# A nanobody against a SpoVT/AbrB family regulator

The target is a transcription regulator of the SpoVT/AbrB family, possibly just one domain of it. The site consists mostly of β-strands, bordered by loop and helix residues.

Target sequence: MEESNMAEEVLLRFHAKISSGGRITLPETSRKYLKLKNGDFVKIRVKKVKFDESKLTIRRISEAVVYGKVASRGQITIPKHIMQALGLREGDIVEVDLLEFSYAPS

The binder is a nanobody with three binding loops, CDR1 to CDR3. Numbering runs sequentially along each chain rather than following an antibody scheme.

Starting nanobody: QVQLQESGGGLVQAGGSLRLSCATSTHLSSLNIMAWFRQAPGKEREFVAVLSTIFGGTDYANSVKNRFTISRDNAKNTVYLQMNSLKPEDTAVYYCAASLDVDDYRNEDEYDNWGQGTQVTVSS

Folding the sequences together gives this model.
Amino acid sequence: MEESNMAEEVLLRFHAKISSGGRITLPETSRKYLKLKNGDFVKIRVKKVKFDESKLTIRRISEAVVYGKVASRGQITIPKHIMQALGLREGDIVEVDLLEFSYAPS
Amino acid sequence: QVQLQESGGGLVQAGGSLRLSCATSTHLSSLNIMAWFRQAPGKEREFVAVLSTIFGGTDYANSVKNRFTISRDNAKNTVYLQMNSLKPEDTAVYYCAASLDVDDYRNEDEYDNWGQGTQVTVSS
């Protein structure tokens, strides 16, 4: 029996710095590739990470799933309760997995 | 699917300089670990330089320290290798490689994405 991967398929993975209001930005190249626009919906996994500069490695500490709406300039808001649960603050870098998305009705 | 394309190689006299570019098809935040490797004729591919495009941090092979500098331009999704004080032994095909993370950045087997390479030839 093949070893199964219990994690959801990841469509896109990136790192982002958390700005004011708990916002992260989906990179422009990714938005163009997926044709994501203001008002579209996303399911993302936000991961708290630490970086070991001596080994250039990423340690993944904790994670949570966020359902969000893409705002102007590709911003997605991490809810305050998720920020608190993961111990995240403005200025932190997170690893983000895009798990699902859907286009808003026109 | 990430595409990497090297450019800037060529023929240069010893003591000269070249700047290699590695353009990526995606934002550097999706790649993180960007490295240069090189392969001289008849030799195994070897580590040259590495940069974390997200977190910072660099390292260099001892043979190129203080002569080569790795850098990036996030707006252009491009990583550079500035090569100064070039020597004939720097002659090789230079490859750009990328991964989201690695356990050992010097190990070529850890990289998921590779360019086609660009030739650098240093004459005496």

All structures and binding effects here come from computed models of the complex, not from measurement. Each mutant is compared with the reference, the best design so far, and replaces it only by improving on it. The first reference is the starting nanobody, which has no reliably modelled position on the target.

## The binding loops and the target's strands

Problem: Is the CDR2 mutant I54→V + G57→S a weaker or stronger predicted partner for the target?

Solution: Stronger, it appears, and it becomes the reference. A credible complex emerges, with binder V54 against target H15 and I93, and binder S57 grazing target F51, E53 and L56. Neither substitution can be credited alone.

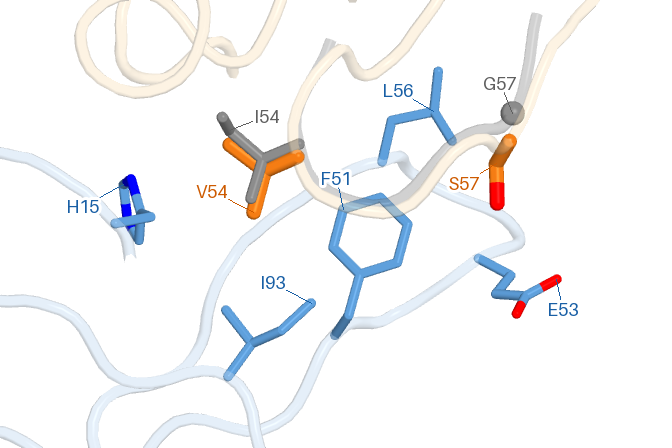
I54→V + G57→S near target H15, F51, L56 and I93, with old side chains gray, new ones orange and target residues blue. Each close-up shows one of several predicted models, with close polar atoms joined by dashes; the text goes by what most predictions agree on, which may be fewer bonds.

Problem: If S29→N + D101→E went into CDR1 and CDR3, would the modelled complex be more or less stable?

Solution: Less stable, with no dependable placement. In the reference, binder S29 forms backbone hydrogen bonds with target H15, and binder D101 a salt bridge with target R60. Glutamate keeps the charge but is longer; either substitution could upset the geometry.

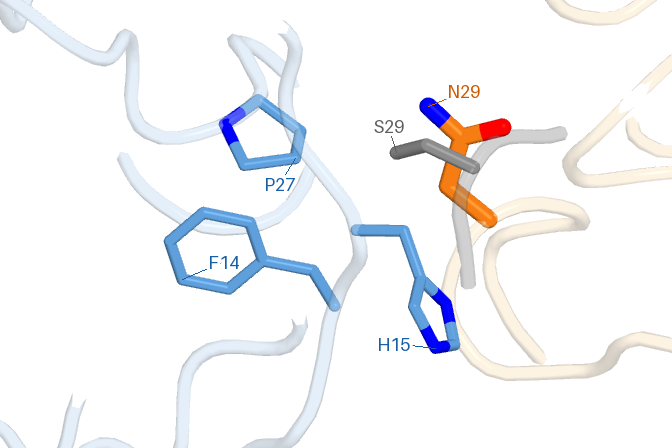
S29→N near target F14, H15 and P27.

Problem: Pick the right word for the predicted binding of F55→L in CDR2: stronger or weaker?

Solution: Weaker, by far, and the binder's position becomes uncertain. Binder F55 lies against target F51, I58 and I93. Leucine is also hydrophobic, but probably cannot cover this patch as a broad, flat ring does.

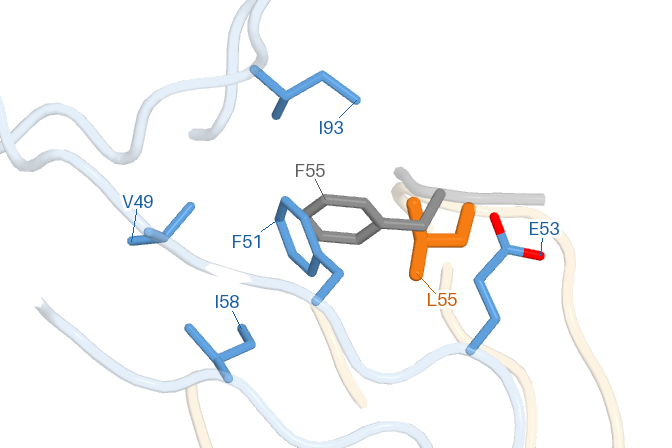
F55→L near target F51, I58 and I93.

Problem: Does the CDR2 mutant S57→A retain less predicted affinity than the reference?

Solution: No, it holds more, and A57 is kept. The serine only skimmed target F51, E53 and L56, whereas alanine rests against E53 and L56. A small nonpolar group may suit this largely greasy spot better than a hydroxyl.

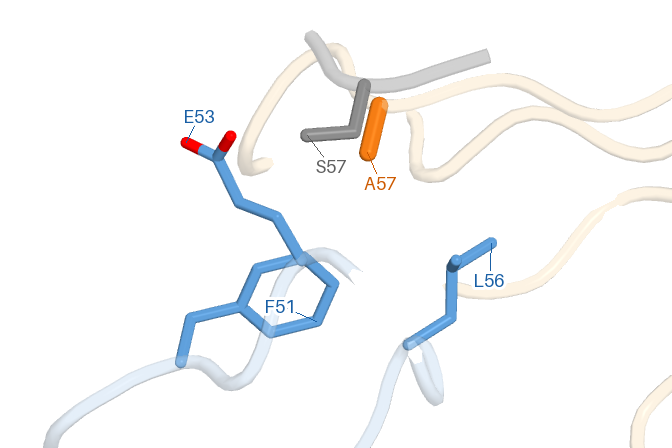
S57→A near target F51, E53 and L56.

## CDR1 and its neighbouring loops

Problem: Characterise the predicted binding outcome of S30→V in CDR1.

Solution: Improved binding, so V30 joins the reference. The binder's serine brushed target R13, F14, P27 and S30; valine instead meets target L12, a plausible hydrophobic gain. Binder T26 also gains a hydrogen bond to target T29, and binder D101 a contact with target I58.

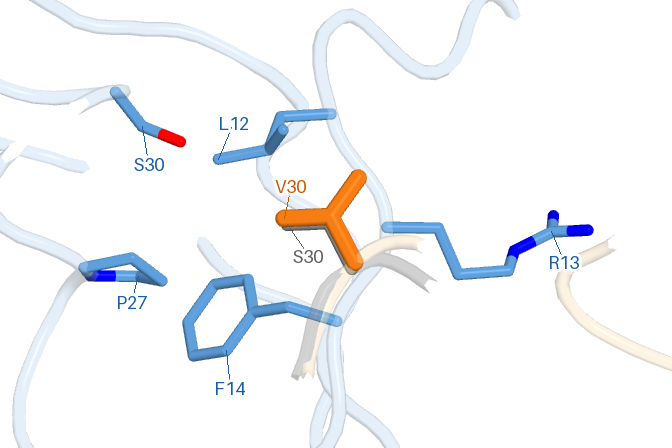
S30→V near target L12, R13, F14 and P27.

Problem: Is I33→Y + S52→A + V102→N, spanning all three loops, a weaker or stronger predicted partner?

Solution: Much weaker, it appears. Binder Y33 keeps isoleucine's contact with target L56 and adds a hydrogen bond to its backbone. Binder A52 still meets target F51, and N102 hardly reaches target T57. However, binder V50 loses target L56, and the T26 hydrogen bond goes. Crowding by tyrosine is possible but unproven.

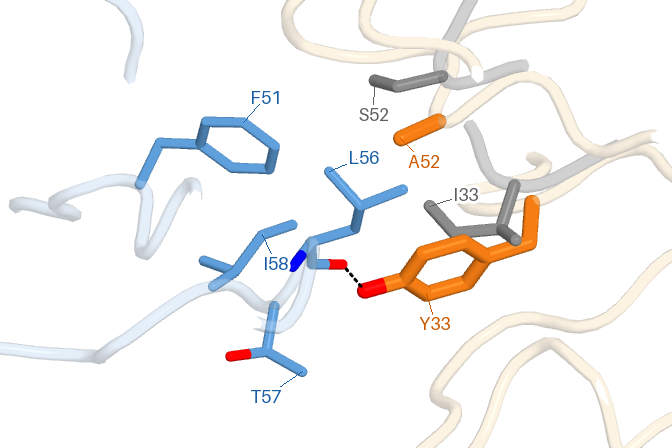
I33→Y + S52→A near target F51, L56, T57 and I58.

Problem: If N32→L went into CDR1, would the modelled complex be more or less stable?

Solution: Less stable. Leucine settles against target I58, which asparagine only grazed. Yet binder T26, V30 and A57 lose their contacts with target T29, L12 and E53, respectively. These losses may outweigh the gains, which include binder A57 reaching target F51.

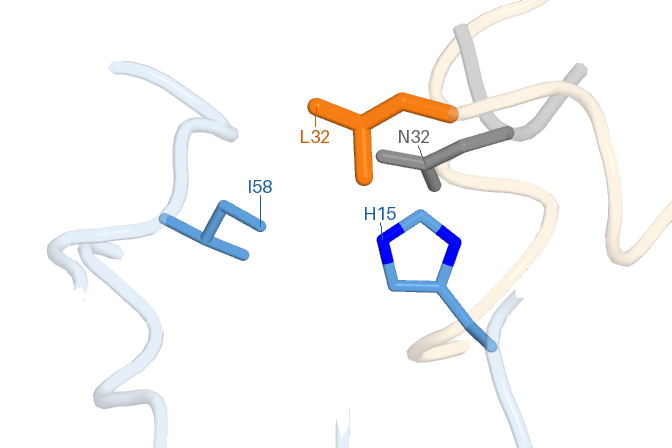
N32→L near target H15 and I58.

## CDR3, with CDR1 and CDR2 alongside

Problem: Pick the right word for the predicted binding of L100→Y in CDR3: stronger or weaker?

Solution: Weaker. Leucine lay against target R13 and H15; tyrosine keeps R13 and hydrogen-bonds to target E95. But the binder shifts, and its H27 trades target P27 and T29 for L12 and Y33. The larger ring seems to displace CDR1 from a better position.

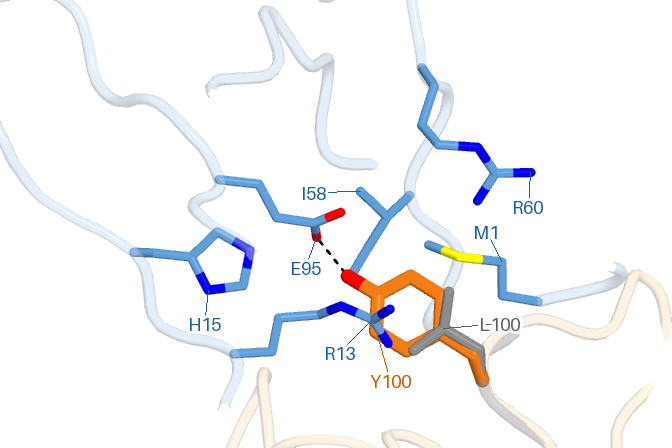
L100→Y near target R13, H15 and E95, with the old binder overlaid on the new pose.

Problem: Does S52→A + V102→N + D103→V, in CDR2 and CDR3, retain less predicted affinity than the reference?

Solution: No, it holds more, and all three carry forward. Binder N102 lies against target T57 and hydrogen-bonds to the backbone of I58, which valine's side chain cannot do. Binder A52 stays on target F51, while V103 skims target K55 and T57. The binder's T26, V30 and A57 lose their contacts with target T29, L12 and E53, although A57 gains F51.

Two of these substitutions also appeared alongside I33→Y, so that earlier setback likely reflects the tyrosine, the absence of V103, or both.

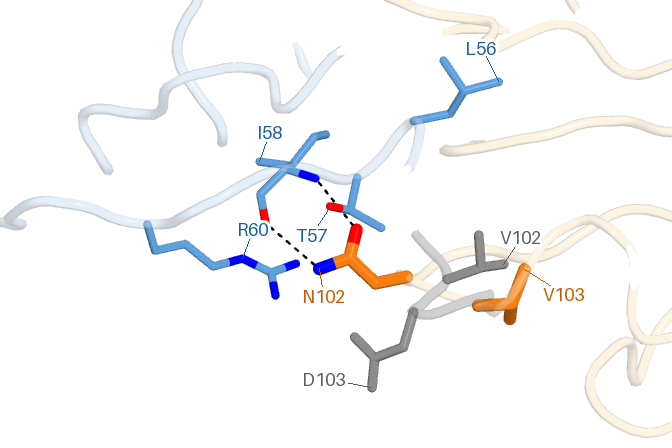
V102→N + D103→V near target L56, T57, I58 and R60.

Problem: Characterise the predicted binding outcome of L31→F + Y105→D, in CDR1 and CDR3.

Solution: Severely impaired binding, with no trustworthy complex. Binder L31 had little contact with target H15, but Y105 covered target K55 and L56. Aspartate could pair with lysine, yet lacks the ring's nonpolar surface. The bulkier F31 may share the blame.

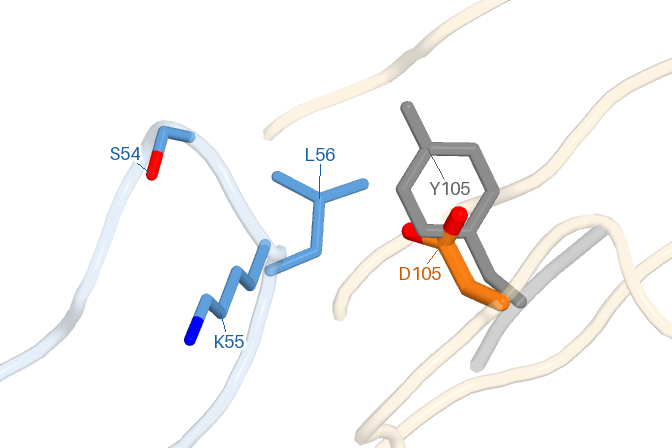
Y105→D near target S54, K55 and L56, with the mutant overlaid on the earlier pose.

Problem: Is N32→G + V54→G, in CDR1 and CDR2, a weaker or stronger predicted partner?

Solution: Far weaker, it appears, and no convincing placement remains. Binder N32 made only glancing contacts, while V54 sat against target H15 and I93. Glycines remove both side chains and may loosen both loops.

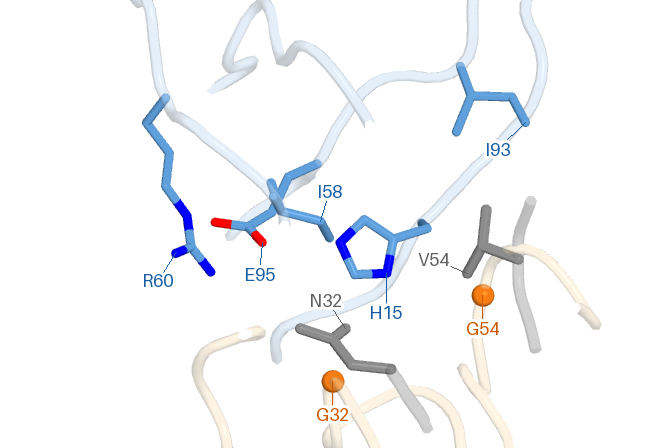
N32→G + V54→G near target H15, I58, R60, I93 and E95.

Problem: If F55→L went into the present reference, would the modelled complex be more or less stable?

Solution: Much less stable, again without a reliable position. Binder F55 still spans target F51, I58 and I93, and the intervening substitutions do not appear to make its ring dispensable.

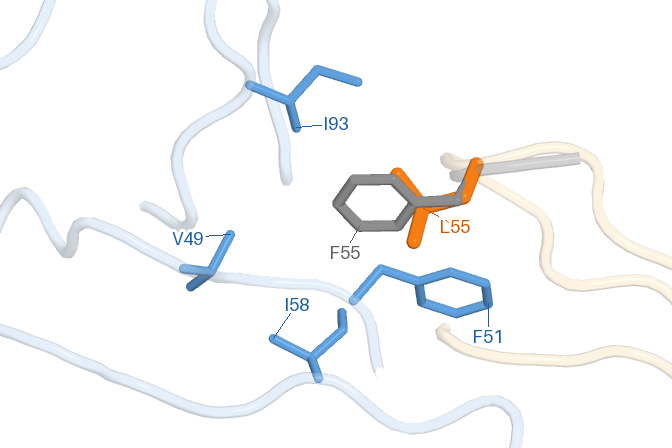
F55→L near target F51, I58 and I93, with the mutant overlaid on the earlier pose.

Problem: Pick the right word for the predicted binding of N102→T in CDR3: stronger or weaker?

Solution: Weaker. Threonine only brushes target L56 and T57, and the hydrogen bond to target I58 disappears. Despite some gains elsewhere, this suggests that asparagine's amide reaches a backbone partner that the shorter, branched threonine and valine miss.

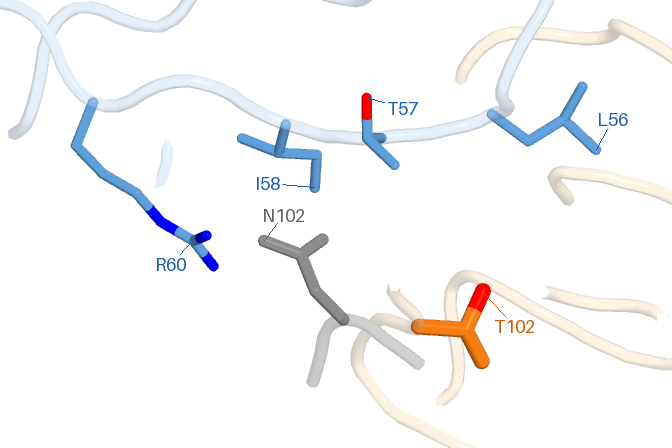
N102→T near target L56, T57, I58 and R60.

## Around target F51, L56 and I58

Problem: Does the CDR2 mutant A57→L retain less predicted affinity than the reference?

Solution: Yes, far less, and it cannot be placed with confidence. Binder A57 sits against target F51. Since serine is accommodated and alanine does better, the gap is probably too narrow for leucine.

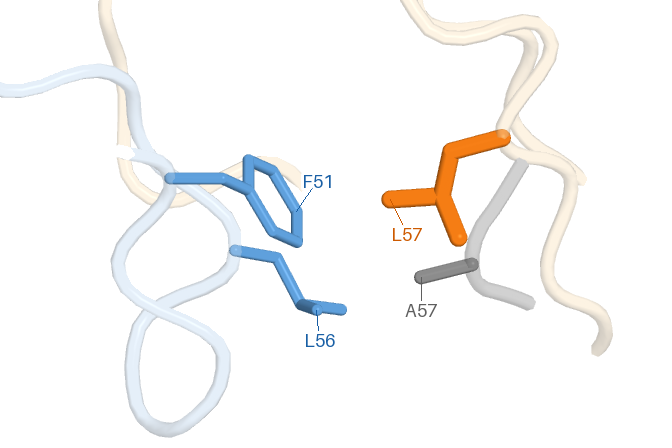
A57→L near target F51 and L56.

Problem: Characterise the predicted binding outcome of F55→M in CDR2.

Solution: Greatly impaired binding, with no well-defined complex. Methionine is flexible and nonpolar but, like leucine, cannot stand in for the ring on target F51, I58 and I93. Shape seems to matter as well as hydrophobicity.

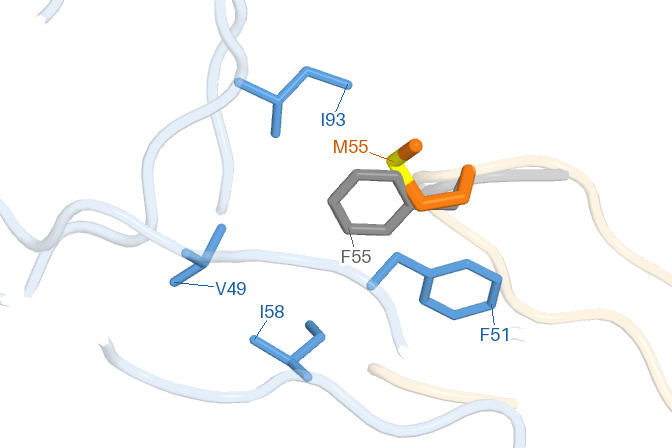
F55→M near target F51, I58 and I93, with the mutant overlaid on the earlier pose.

Problem: Is the CDR2 mutant V50→K a weaker or stronger predicted partner?

Solution: Much weaker, it appears, with no credible placement. Binder V50 nestles against target L56. Lysine puts a long, charged side chain at this nonpolar contact, where it is probably costly to bury.

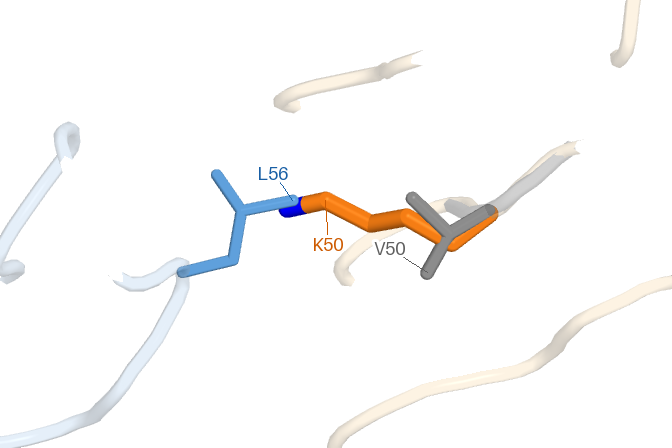
V50→K near target L56, with the mutant overlaid on the earlier pose.

Problem: If N32→L went into the present reference, would the modelled complex be more or less stable?

Solution: More stable, and L32 is kept. Asparagine skimmed target H15, I58, R60 and E95; leucine rests on I58. Binder F55 gains target H15, though binder S29 loses one hydrogen bond to it. The contacts this substitution cost earlier are already absent from the reference, which may explain the reversal.

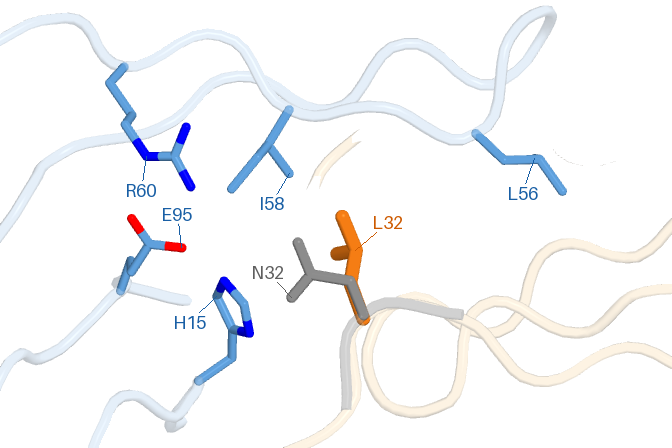
N32→L near target H15, I58, R60 and E95.

Problem: Pick the right word for the predicted binding of T26→I + L32→M + F55→H, in CDR1 and CDR2: stronger or weaker?

Solution: Weaker. Binder I26, like threonine, just grazes target T29, and M32 touches target H15 and I58. Binder H55 keeps target F51 and I93 but loses H15 and I58. Its smaller, more polar ring is a plausible cause, though the substitutions are not separated.

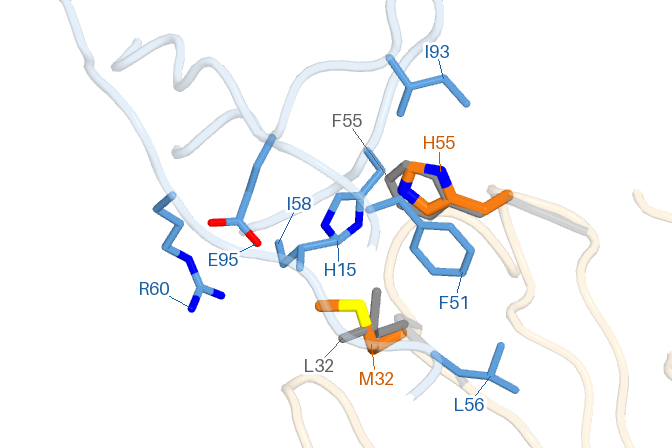
L32→M + F55→H near target H15, F51, I58 and I93.

## What this target wants from a binder

The best design carries S30→V + N32→L + S52→A + I54→V + G57→A + V102→N + D103→V. It is predicted to bind far better than the start, with a confidently modelled interface.

Final nanobody: QVQLQESGGGLVQAGGSLRLSCATSTHLSVLLIMAWFRQAPGKEREFVAVLATVFGATDYANSVKNRFTISRDNAKNTVYLQMNSLKPEDTAVYYCAASLDNVDYRNEDEYDNWGQGTQVTVSS

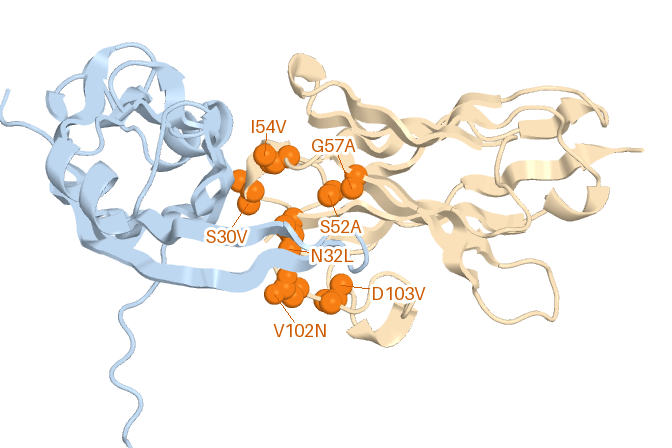
The final complex, with the target pale blue, the binder pale orange and side chains that differ from the start as orange spheres.

The predictions favor a closely fitted nonpolar centre. Binder F55 spreads its ring over target H15, F51, I58 and I93, flanked by V54 on H15 and I93. Small alanines at binder positions 52 and 57 meet target F51, while binder V50 and Y105 cover target L56. Leucine at binder position 32 suits target I58, but helps only with A52, N102 and V103 in place.

Around this centre, the models favor well-placed polar contacts. Binder D101 forms salt bridges with target R13 and R60, and binder N102 reaches the backbone of target I58. Binder H27 and S29 make backbone hydrogen bonds with target T29 and H15.

In the binder, the predictions argue against leucine or methionine at 55, bulk at 57, lysine at 50, tyrosine at 100 and threonine at 102. Glycines at 32 and 54 and aspartate at 105 are also suspect, though tested only in combinations. A new contact seems worthwhile only when the rest of the interface can accommodate it.